# Meeting a Glycine-Rich Surface: A Binder for a DUF469 Family Protein

How does a small protein grip a surface whose middle offers almost no side chains, while its edges carry aromatic rings and charges of both signs? That is the problem posed by this target, a DUF469 family protein from an Acidobacteriota bacterium. Every structure and every outcome below is computed, not measured, and experiments could disagree.

Target sequence: MGMVKSKLKRRLRKKFHLGEFQEFGFDVSVNFKKGNGEIQFDKFWNAFIGEIEKNGLVCGGGGDYNGWQVFVTSERKFASPTSSDKERIRIWLESCFEVENCKVGEFLDAWNDPKWNY

Starting binder, 79 residues: MKLVEIEANSIEAVAEDLKEEFKDDDKVKVKQSERRLSVRYGDLFGFLQFSDRDERRPLHVKLFLDEEDGTPWLLARRV

The predicted pose of the binder on its target:
Amino acid sequence: MGMVKSKLKRRLRKKFHLGEFQEFGFDVSVNFKKGNGEIQFDKFWNAFIGEIEKNGLVCGGGGDYNGWQVFVTSERKFASPTSSDKERIRIWLESCFEVENCKVGEFLDAWNDPKWNY
Amino acid sequence: MKLVEIEANSIEAVAEDLKEEFKDDDKVKVKQSERRLSVRYGDLFGFLQFSDRDERRPLHVKLFLDEEDGTPWLLARRV
């Protein structure tokens, strides 16, 4: 039972973001109430970015004016968002009038999850 | 599906490389500001917000673009 351990050297684990060098992130999905246009979308997006930056986080993703999805990670190398970061973002989104619903996903490996290989 | 990977020292440099990558594609628009990058593909868009505090370490940026009907999706990691 546990006879085999990873044989990769530290240098390779660091290069490929494995083990202690993993970086995790989480998805955030948002659907907006109807009636929002480009200007309202931009204002909401700027407010969201402010919350992300305030918590030492970064994000990327895509969508349209009806909704978007982003993947949120830490701005620091070899670091990950915490459960508190995730909960803070969820609460902020749930407080927003513009949001019809939102979903905050589980932590995923930011480099090696199969999702990133298309 | 198209994957474009760029490694550059700033969001501005990433934007320039993306503009060159798509210079002949009228449907693709690339915009950037100090900490933001967006790529529009028709009425769909991908966007990225990322800190440039440590410009000595490059950004590794992935853009996933479905040439038929996919939402552009941007991801970045500090190398």

On the target, G60, G61, G62 and G63 form the bare center. Around them lie the rings of F41, W45, W68, F71, W111, W116 and Y118. E23, E53 and D64 supply negative charge, and R76 and K77 supply positive charge. The binder lays its strand 4 (around F45 to F50) and strand 6 (around T71 to R78) over this region. Each round applies its substitutions to the current lead, the best design so far.

## Strand 4 and the arginines beside it

Round 1 makes three substitutions in the binder: R40Q, F45H and Q49R. When you put them in together, predicted affinity for the target falls. R40 had paired with the target's E38 and Y65, and Q40 holds neither. H45 keeps its backbone pairing with G63 but loses the side-chain contacts with F41, D64 and Y65. R49 still lies against I49 and now forms a salt bridge with E53, so a new charge pair does not rescue the set. The polar ring at 45 may suit this partly aromatic patch poorly. The current lead stays the starting design.

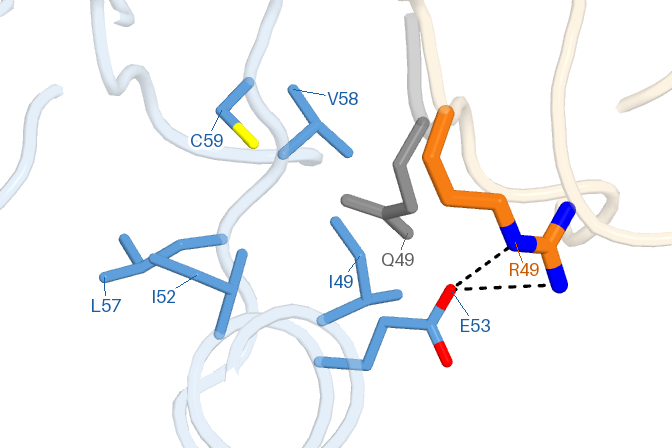
Q49R near the target's I49, E53, V58 and C59, with the old side chain in gray, the new one in orange and the target in blue. Each close-up shows one of several predicted models, with close polar atoms joined by dashes; some don't hold up in repeat predictions, and the text doesn't count them.

Round 2 combines R36E, F45W and F64I. Carrying them, the binder is predicted to bind far worse than the current lead, which is kept. R36 had hydrogen-bonded to the target's N46 and rested on I49, F45 had covered F41, G63, D64 and Y65, and F64 had touched Y118. The model cannot place the new side chains reliably, so their contacts can't be read. Tryptophan's extra bulk at 45 is one possible cause, as is the reversed charge at 36.

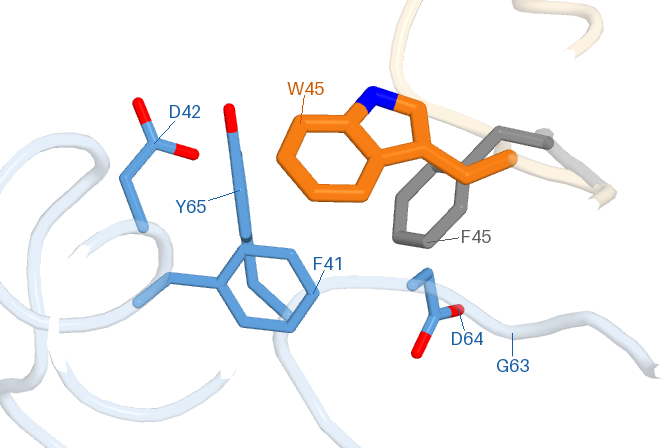
F45W beside the target's F41, G63, D64 and Y65.

Round 3 pairs R35Y, in a loop, with L48R, in strand 4. Evaluated for its effect on binding, the pair gets a strongly unfavorable predicted call, and the lead is unchanged. R35 had formed a salt bridge with the target's E53, which tyrosine's uncharged side chain cannot do. L48 had made only slight contact with C59 and G60. The new arrangement is too uncertain to show which substitution matters more.

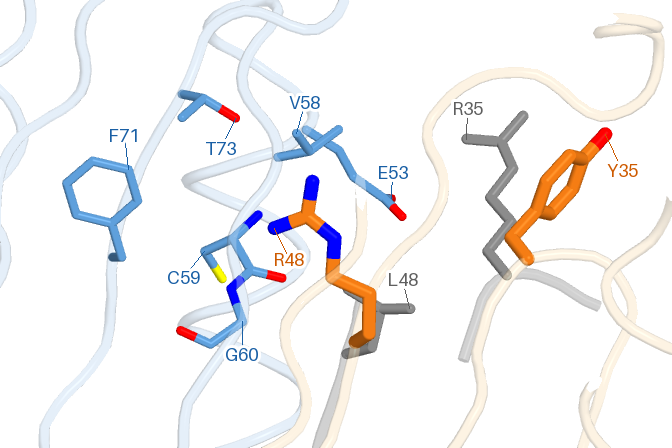
R35Y and L48R near the target's E53, V58, C59 and G60.

## Strand 4 from V58 to D64

Round 4 brings Q49K, F50L and F64V. With these in place, the binder is predicted to bind the target less readily, so the lead stands. Q49 had touched I49 and hydrogen-bonded to E53, F50 had rested on V58, and F64 on Y118. No trustworthy placement emerges for the replacements. Valine is much smaller than phenylalanine and may cover Y118 less well, but the three effects cannot be separated.

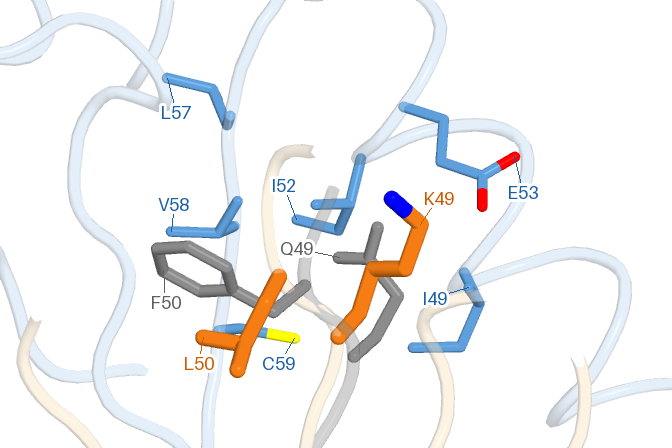
Q49K and F50L near the target's I49, E53, V58 and C59.

Round 5 joins F45E to Q49R. When you put both into the binder, predicted affinity falls sharply, and the lead is retained. F45 had sat against F41, G63, D64 and Y65. Glutamate there brings a negative charge close to the target's own D64, so repulsion is a plausible cause. The new contacts are unresolved, and Q49R may contribute too.

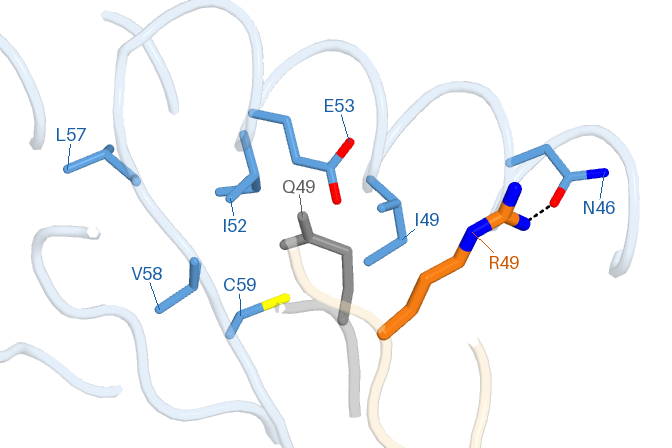
Q49R near the target's N46, I49, E53 and C59.

Round 6 tests F45W with L74E. Carrying them, the binder is predicted to bind far worse than the current lead, which does not change. L74, in strand 6, pairs with the target's G61 through its backbone, while its side chain makes no listed contact. The model settles on no clear position for either new residue. Trading a greasy leucine for a charged glutamate could disturb the strand, though the bulk of W45 is an equal suspect.

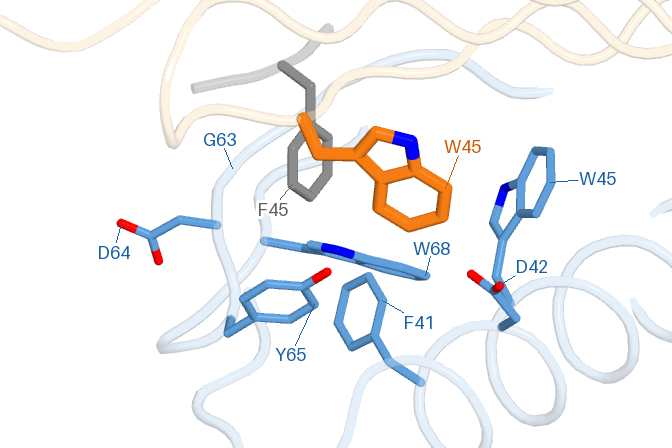
F45W near the target's F41, W45, G63, D64 and Y65.

Round 7 sets F45I and F50V in strand 4 and H60R in strand 5. Evaluated together, they get a favorable predicted call and become the new lead. I45 keeps the backbone pairing with G63 and a contact with Y65, giving up F41 and D64. V50 touches V58 only lightly, as R60 does W111. Nearby, F47 gains F41 and R53 settles against E75, while M1 leaves Y118 and Q49 loses its hydrogen bond to E53. A smaller side chain that is still nonpolar may fit better at 45, but no variant isolates it.

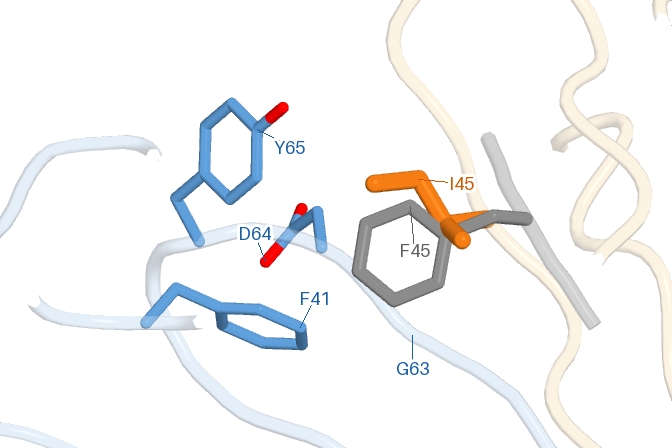
F45I near the target's F41, G63, D64 and Y65.

## The aromatic patch and strand 6

Round 8 introduces F47Q and K62R. With both present, the binder is predicted to bind the target less readily, and the lead from round 7 stays. Q47 keeps W45 and the backbone pairing with G61 but loses F41. R62 preserves the hydrogen bond that K62 made to the backbone of W116, and R53 loses its salt bridge with E75. A polar amide is probably a weaker partner for these rings than a nonpolar side chain.

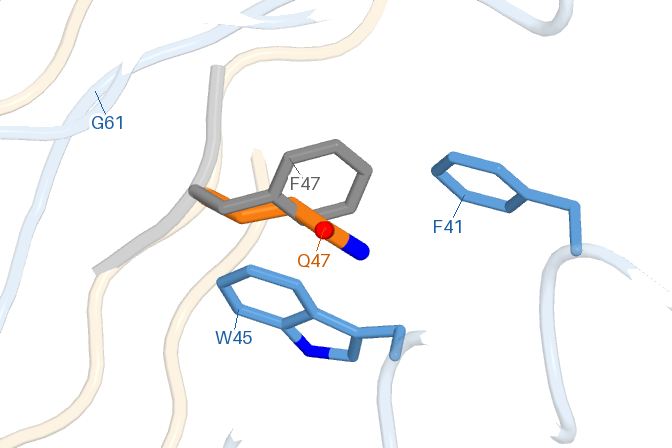
F47Q near the target's F41, W45 and G61.

Round 9 applies L44Y and L74V. When you put them into the binder, predicted affinity falls, and the lead holds its place. Y44 gains a contact with D64, V74 keeps the backbone pairing with G61, and L75 picks up G60. Only I45's contact with Y65 disappears. The contacts do not account for the result.

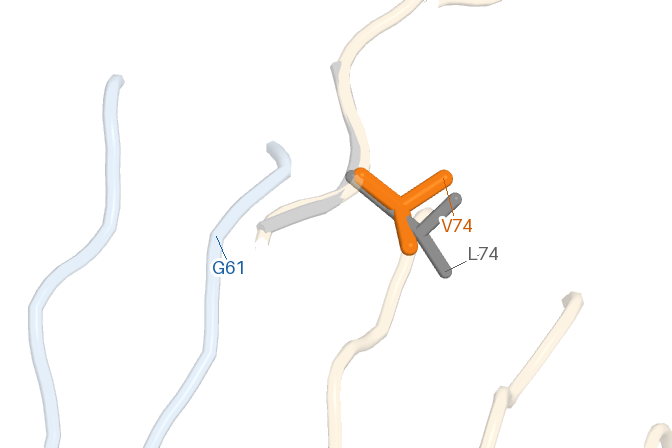
L74V beside the target's G61.

Round 10 changes K62L and T71E. Carrying these, the binder is predicted to bind far worse than the current lead, which carries on unaltered. K62 had hydrogen-bonded to the backbone of W116, and leucine's side chain cannot. E71 shifts from G62 to G63. R77 also loses its salt bridge with E23 and its hydrogen bond to T73, and F47 loses F41. The lost polar contact at 62 is a likely factor, with T71E not excluded.

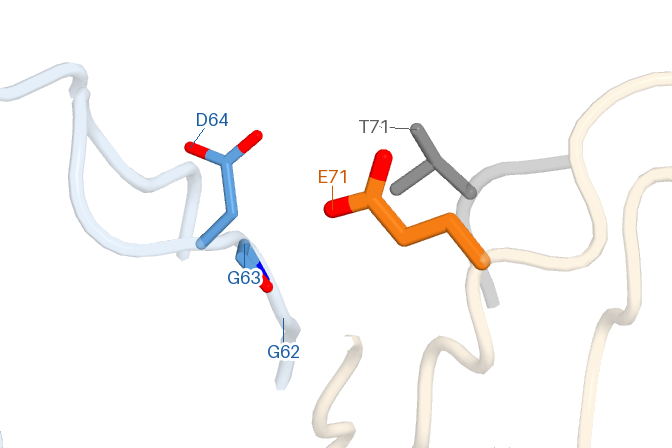
T71E near the target's G62, G63 and D64.

Round 11 makes two strand 6 substitutions, L75I and R78Q. Their evaluated effect on binding is a strongly unfavorable prediction, so the lead remains. L75 had covered F71 and W116, whereas I75 finds no lasting partner; Q78 loses R78's faint touch on W111. The R35 salt bridge with E53 goes as well, though Q49 regains its hydrogen bond to E53. The loss of W116 may matter, since isoleucine is as greasy as leucine but shaped differently.

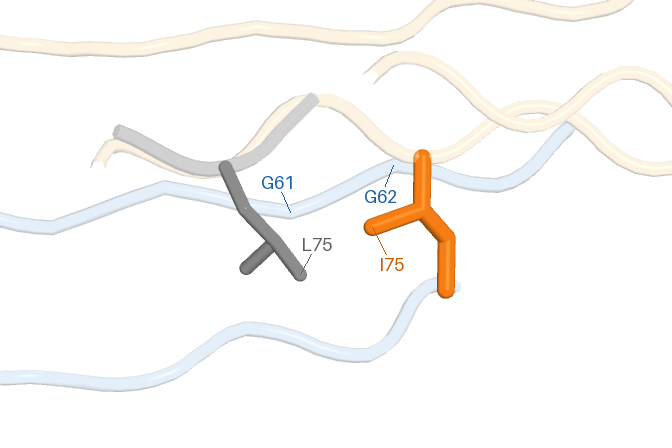
L75I near the target's G61 and G62, with the old binder laid onto the new pose.

## The middle of strand 4 and its neighbors

Round 12 combines L3F, F47Y and S51Q. With them in place, the binder is predicted to bind the target much less readily, and the lead is kept. F47 had lain against F41 and W45, and S51 had hydrogen-bonded to E75. The new side chains have no dependable position. Tyrosine adds a hydroxyl that may be awkward in a mostly nonpolar patch, and the longer side chain at 51 may also interfere.

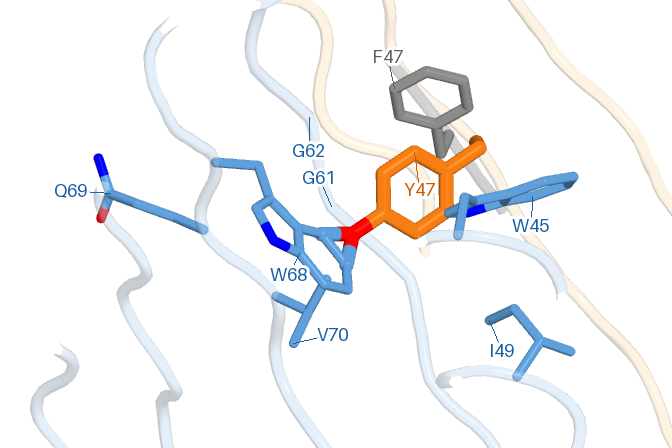
F47Y near the target's W45, I49, G61, G62 and W68.

Round 13 replaces two strand 4 residues, L44A and F47L. When you put both into the binder, predicted affinity rises, and this design becomes the new lead. L47 keeps F41, W45 and the backbone pairing with G61, and adds W68. A44 still only grazes G63 and D64. Other contacts are lost: I45 with Y65, R53's salt bridge with E75, and L75 with F71. Leucine is compact and nonpolar, which plausibly suits a space among three rings, though L44A may share the effect.

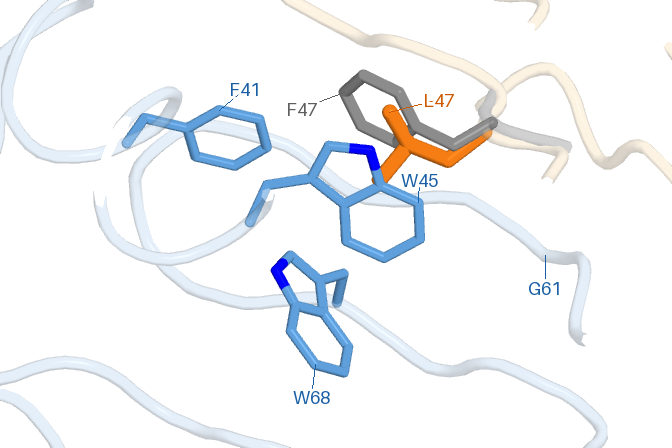
F47L near the target's F41, W45, G61 and W68.

Round 14 couples R36Y with L48K. Carrying them, the binder is predicted to bind far worse than the current lead, which stays in force. Y36 moves onto W45 and gives up R36's contacts with N46 and I49. K48 brushes V58, C59 and G60. R35 and Q49 gain hydrogen bonds, to the backbone of N46 and to E53, but L47 loses W68 and S51 loses its contact with E75. A lysine charge beside this uncharged stretch may be costly.

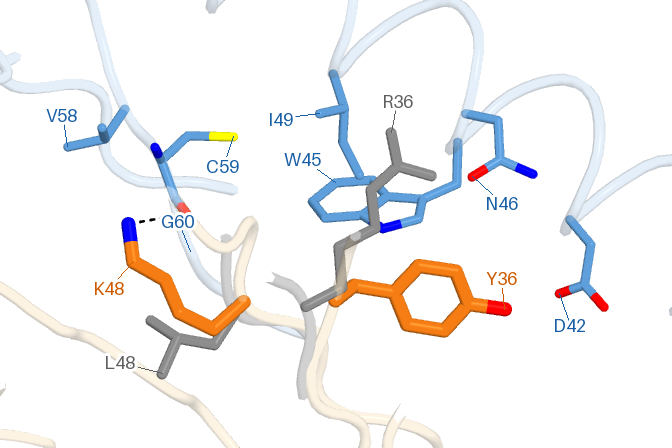
R36Y and L48K near the target's W45, N46, I49, C59 and G60.

## The rim at K77, Y118 and W116

Round 15 substitutes R57Y in a loop and F64L in strand 5. Evaluated for its effect on binding, the pair gets a favorable predicted call and is adopted as the new lead. R57 had placed its positive charge close to the target's K77. Y57 removes that clash and reaches F78 as well as K77. L64 still covers Y118, R53 recovers its salt bridge with E75, and D54 hydrogen-bonds to the backbone of K77. Relief of like-charge repulsion is a reasonable explanation, although F64L came along too.

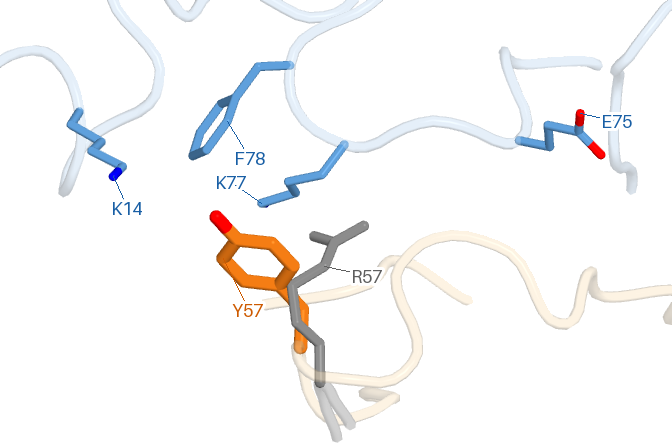
R57Y near the target's K14, E75, K77 and F78.

Round 16 places two glutamines in strand 6, L75Q and R77Q. With both in place, the binder is predicted to bind the target about as before, and the lead from round 15 is kept. Q75 stays against W116. Q77 gives up the salt bridge with E23 and the contacts with T73, but keeps W111 and hydrogen-bonds to the backbone of A110. The contacts that survive, with this new one, may offset those lost.

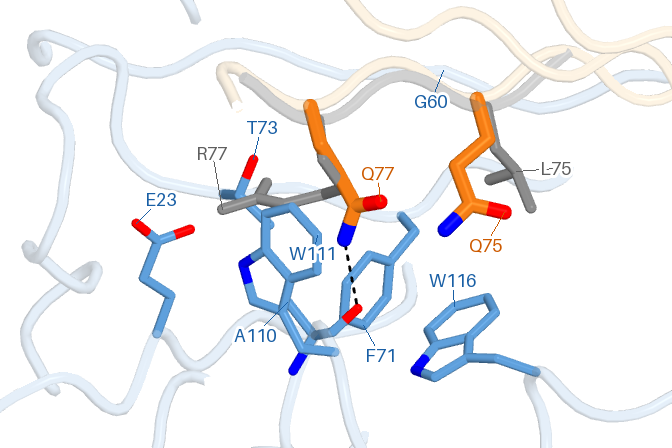
L75Q and R77Q near the target's E23, T73, A110, W111 and W116.

## Strand 4 against I49, C59 and G61

Round 17 pairs R40K with Q49R. When you put them into the binder, predicted affinity falls sharply, and the lead is unchanged. In this lead R40 has no lasting contact. Q49, however, touches I49 and V58, hydrogen-bonds to the backbone of L57 and C59, and pairs with C59 through its own backbone. The new pose is too uncertain to read, but a longer, charged arginine may not fit where the neutral glutamine does.

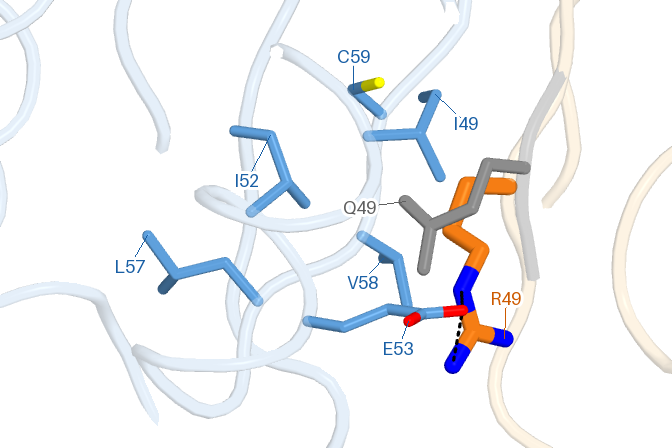
Q49R near the target's I49, E53, L57, V58 and C59.

Round 18 brings together L47M, L48K and L74I. Carrying all three, the binder is predicted to bind far worse than the current lead, which again stays. L47 had gathered F41, W45 and W68. Methionine is also nonpolar, so polarity cannot be the problem at 47; the charge of K48 is a likelier one. The replacements have no reliable placement, and L74I could contribute.

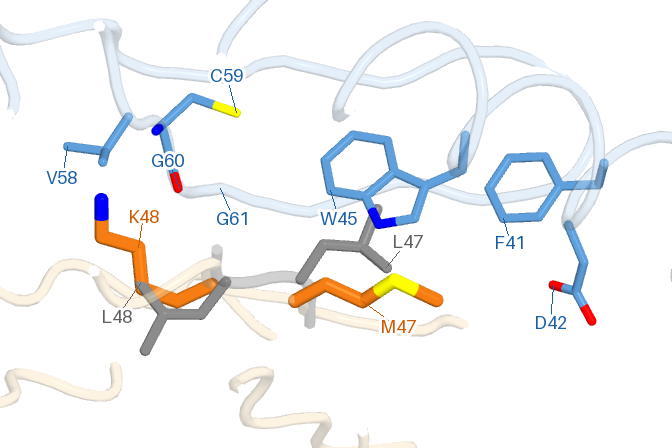
L47M and L48K near the target's F41, W45, C59, G60 and G61.

The best design overall is therefore the lead from round 15. It carries L44A, F45I, F47L, F50V, R57Y, H60R and F64L, and is predicted to bind far better than the starting binder.

Best design: MKLVEIEANSIEAVAEDLKEEFKDDDKVKVKQSERRLSVRYGDAIGLLQVSDRDERYPLRVKLLLDEEDGTPWLLARRV

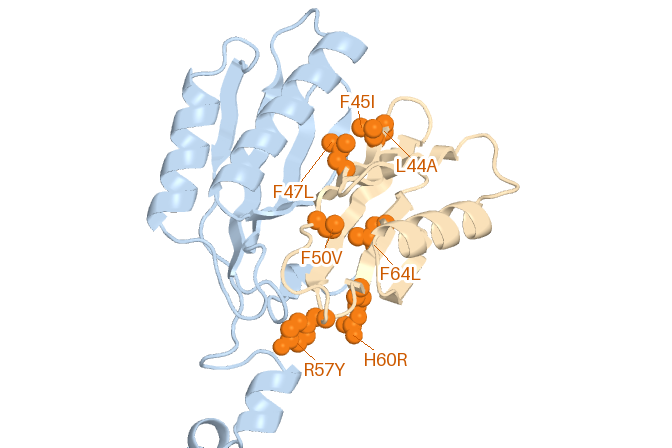
The whole complex, with the target in pale blue, the binder in pale orange and the side chains that differ from the start as orange spheres.

## What this target asks of a binder

The predictions favor a strand 4 that pairs its backbone with C59, G61 and G63 while compact, nonpolar side chains meet the surrounding rings. At 45, isoleucine appears in an improved set, while histidine, glutamate and tryptophan appear only in losing ones. At 47, leucine does well beside F41, W45 and W68; glutamine, tyrosine and methionine all sit in losing sets.

Between these, L48 is best left alone, since every set that puts a positive charge there is predicted to do far worse. Q49 should stay neutral: arginine and lysine lose in every combination, even when arginine reaches E53. L74 also merits keeping, as glutamate, valine and isoleucine all come with losses, for reasons the contacts leave unclear.

At the rim, the predictions favor an aromatic residue at 57 over a positive charge facing K77, and leucine at 64 against Y118. They also favor keeping R35 near E53, R36 near N46, and a residue at 62 that can hydrogen-bond to the backbone of W116. Strand 6 is more tolerant in places, since glutamines at 75 and 77 together cost little, so the salt bridge from R77 to E23 looks helpful at most.

Most of these substitutions arrived in company, so each lesson is a lead to test singly. What to avoid is clearer: charge in the middle of strand 4, excess bulk at 45, and positive charge beside K77.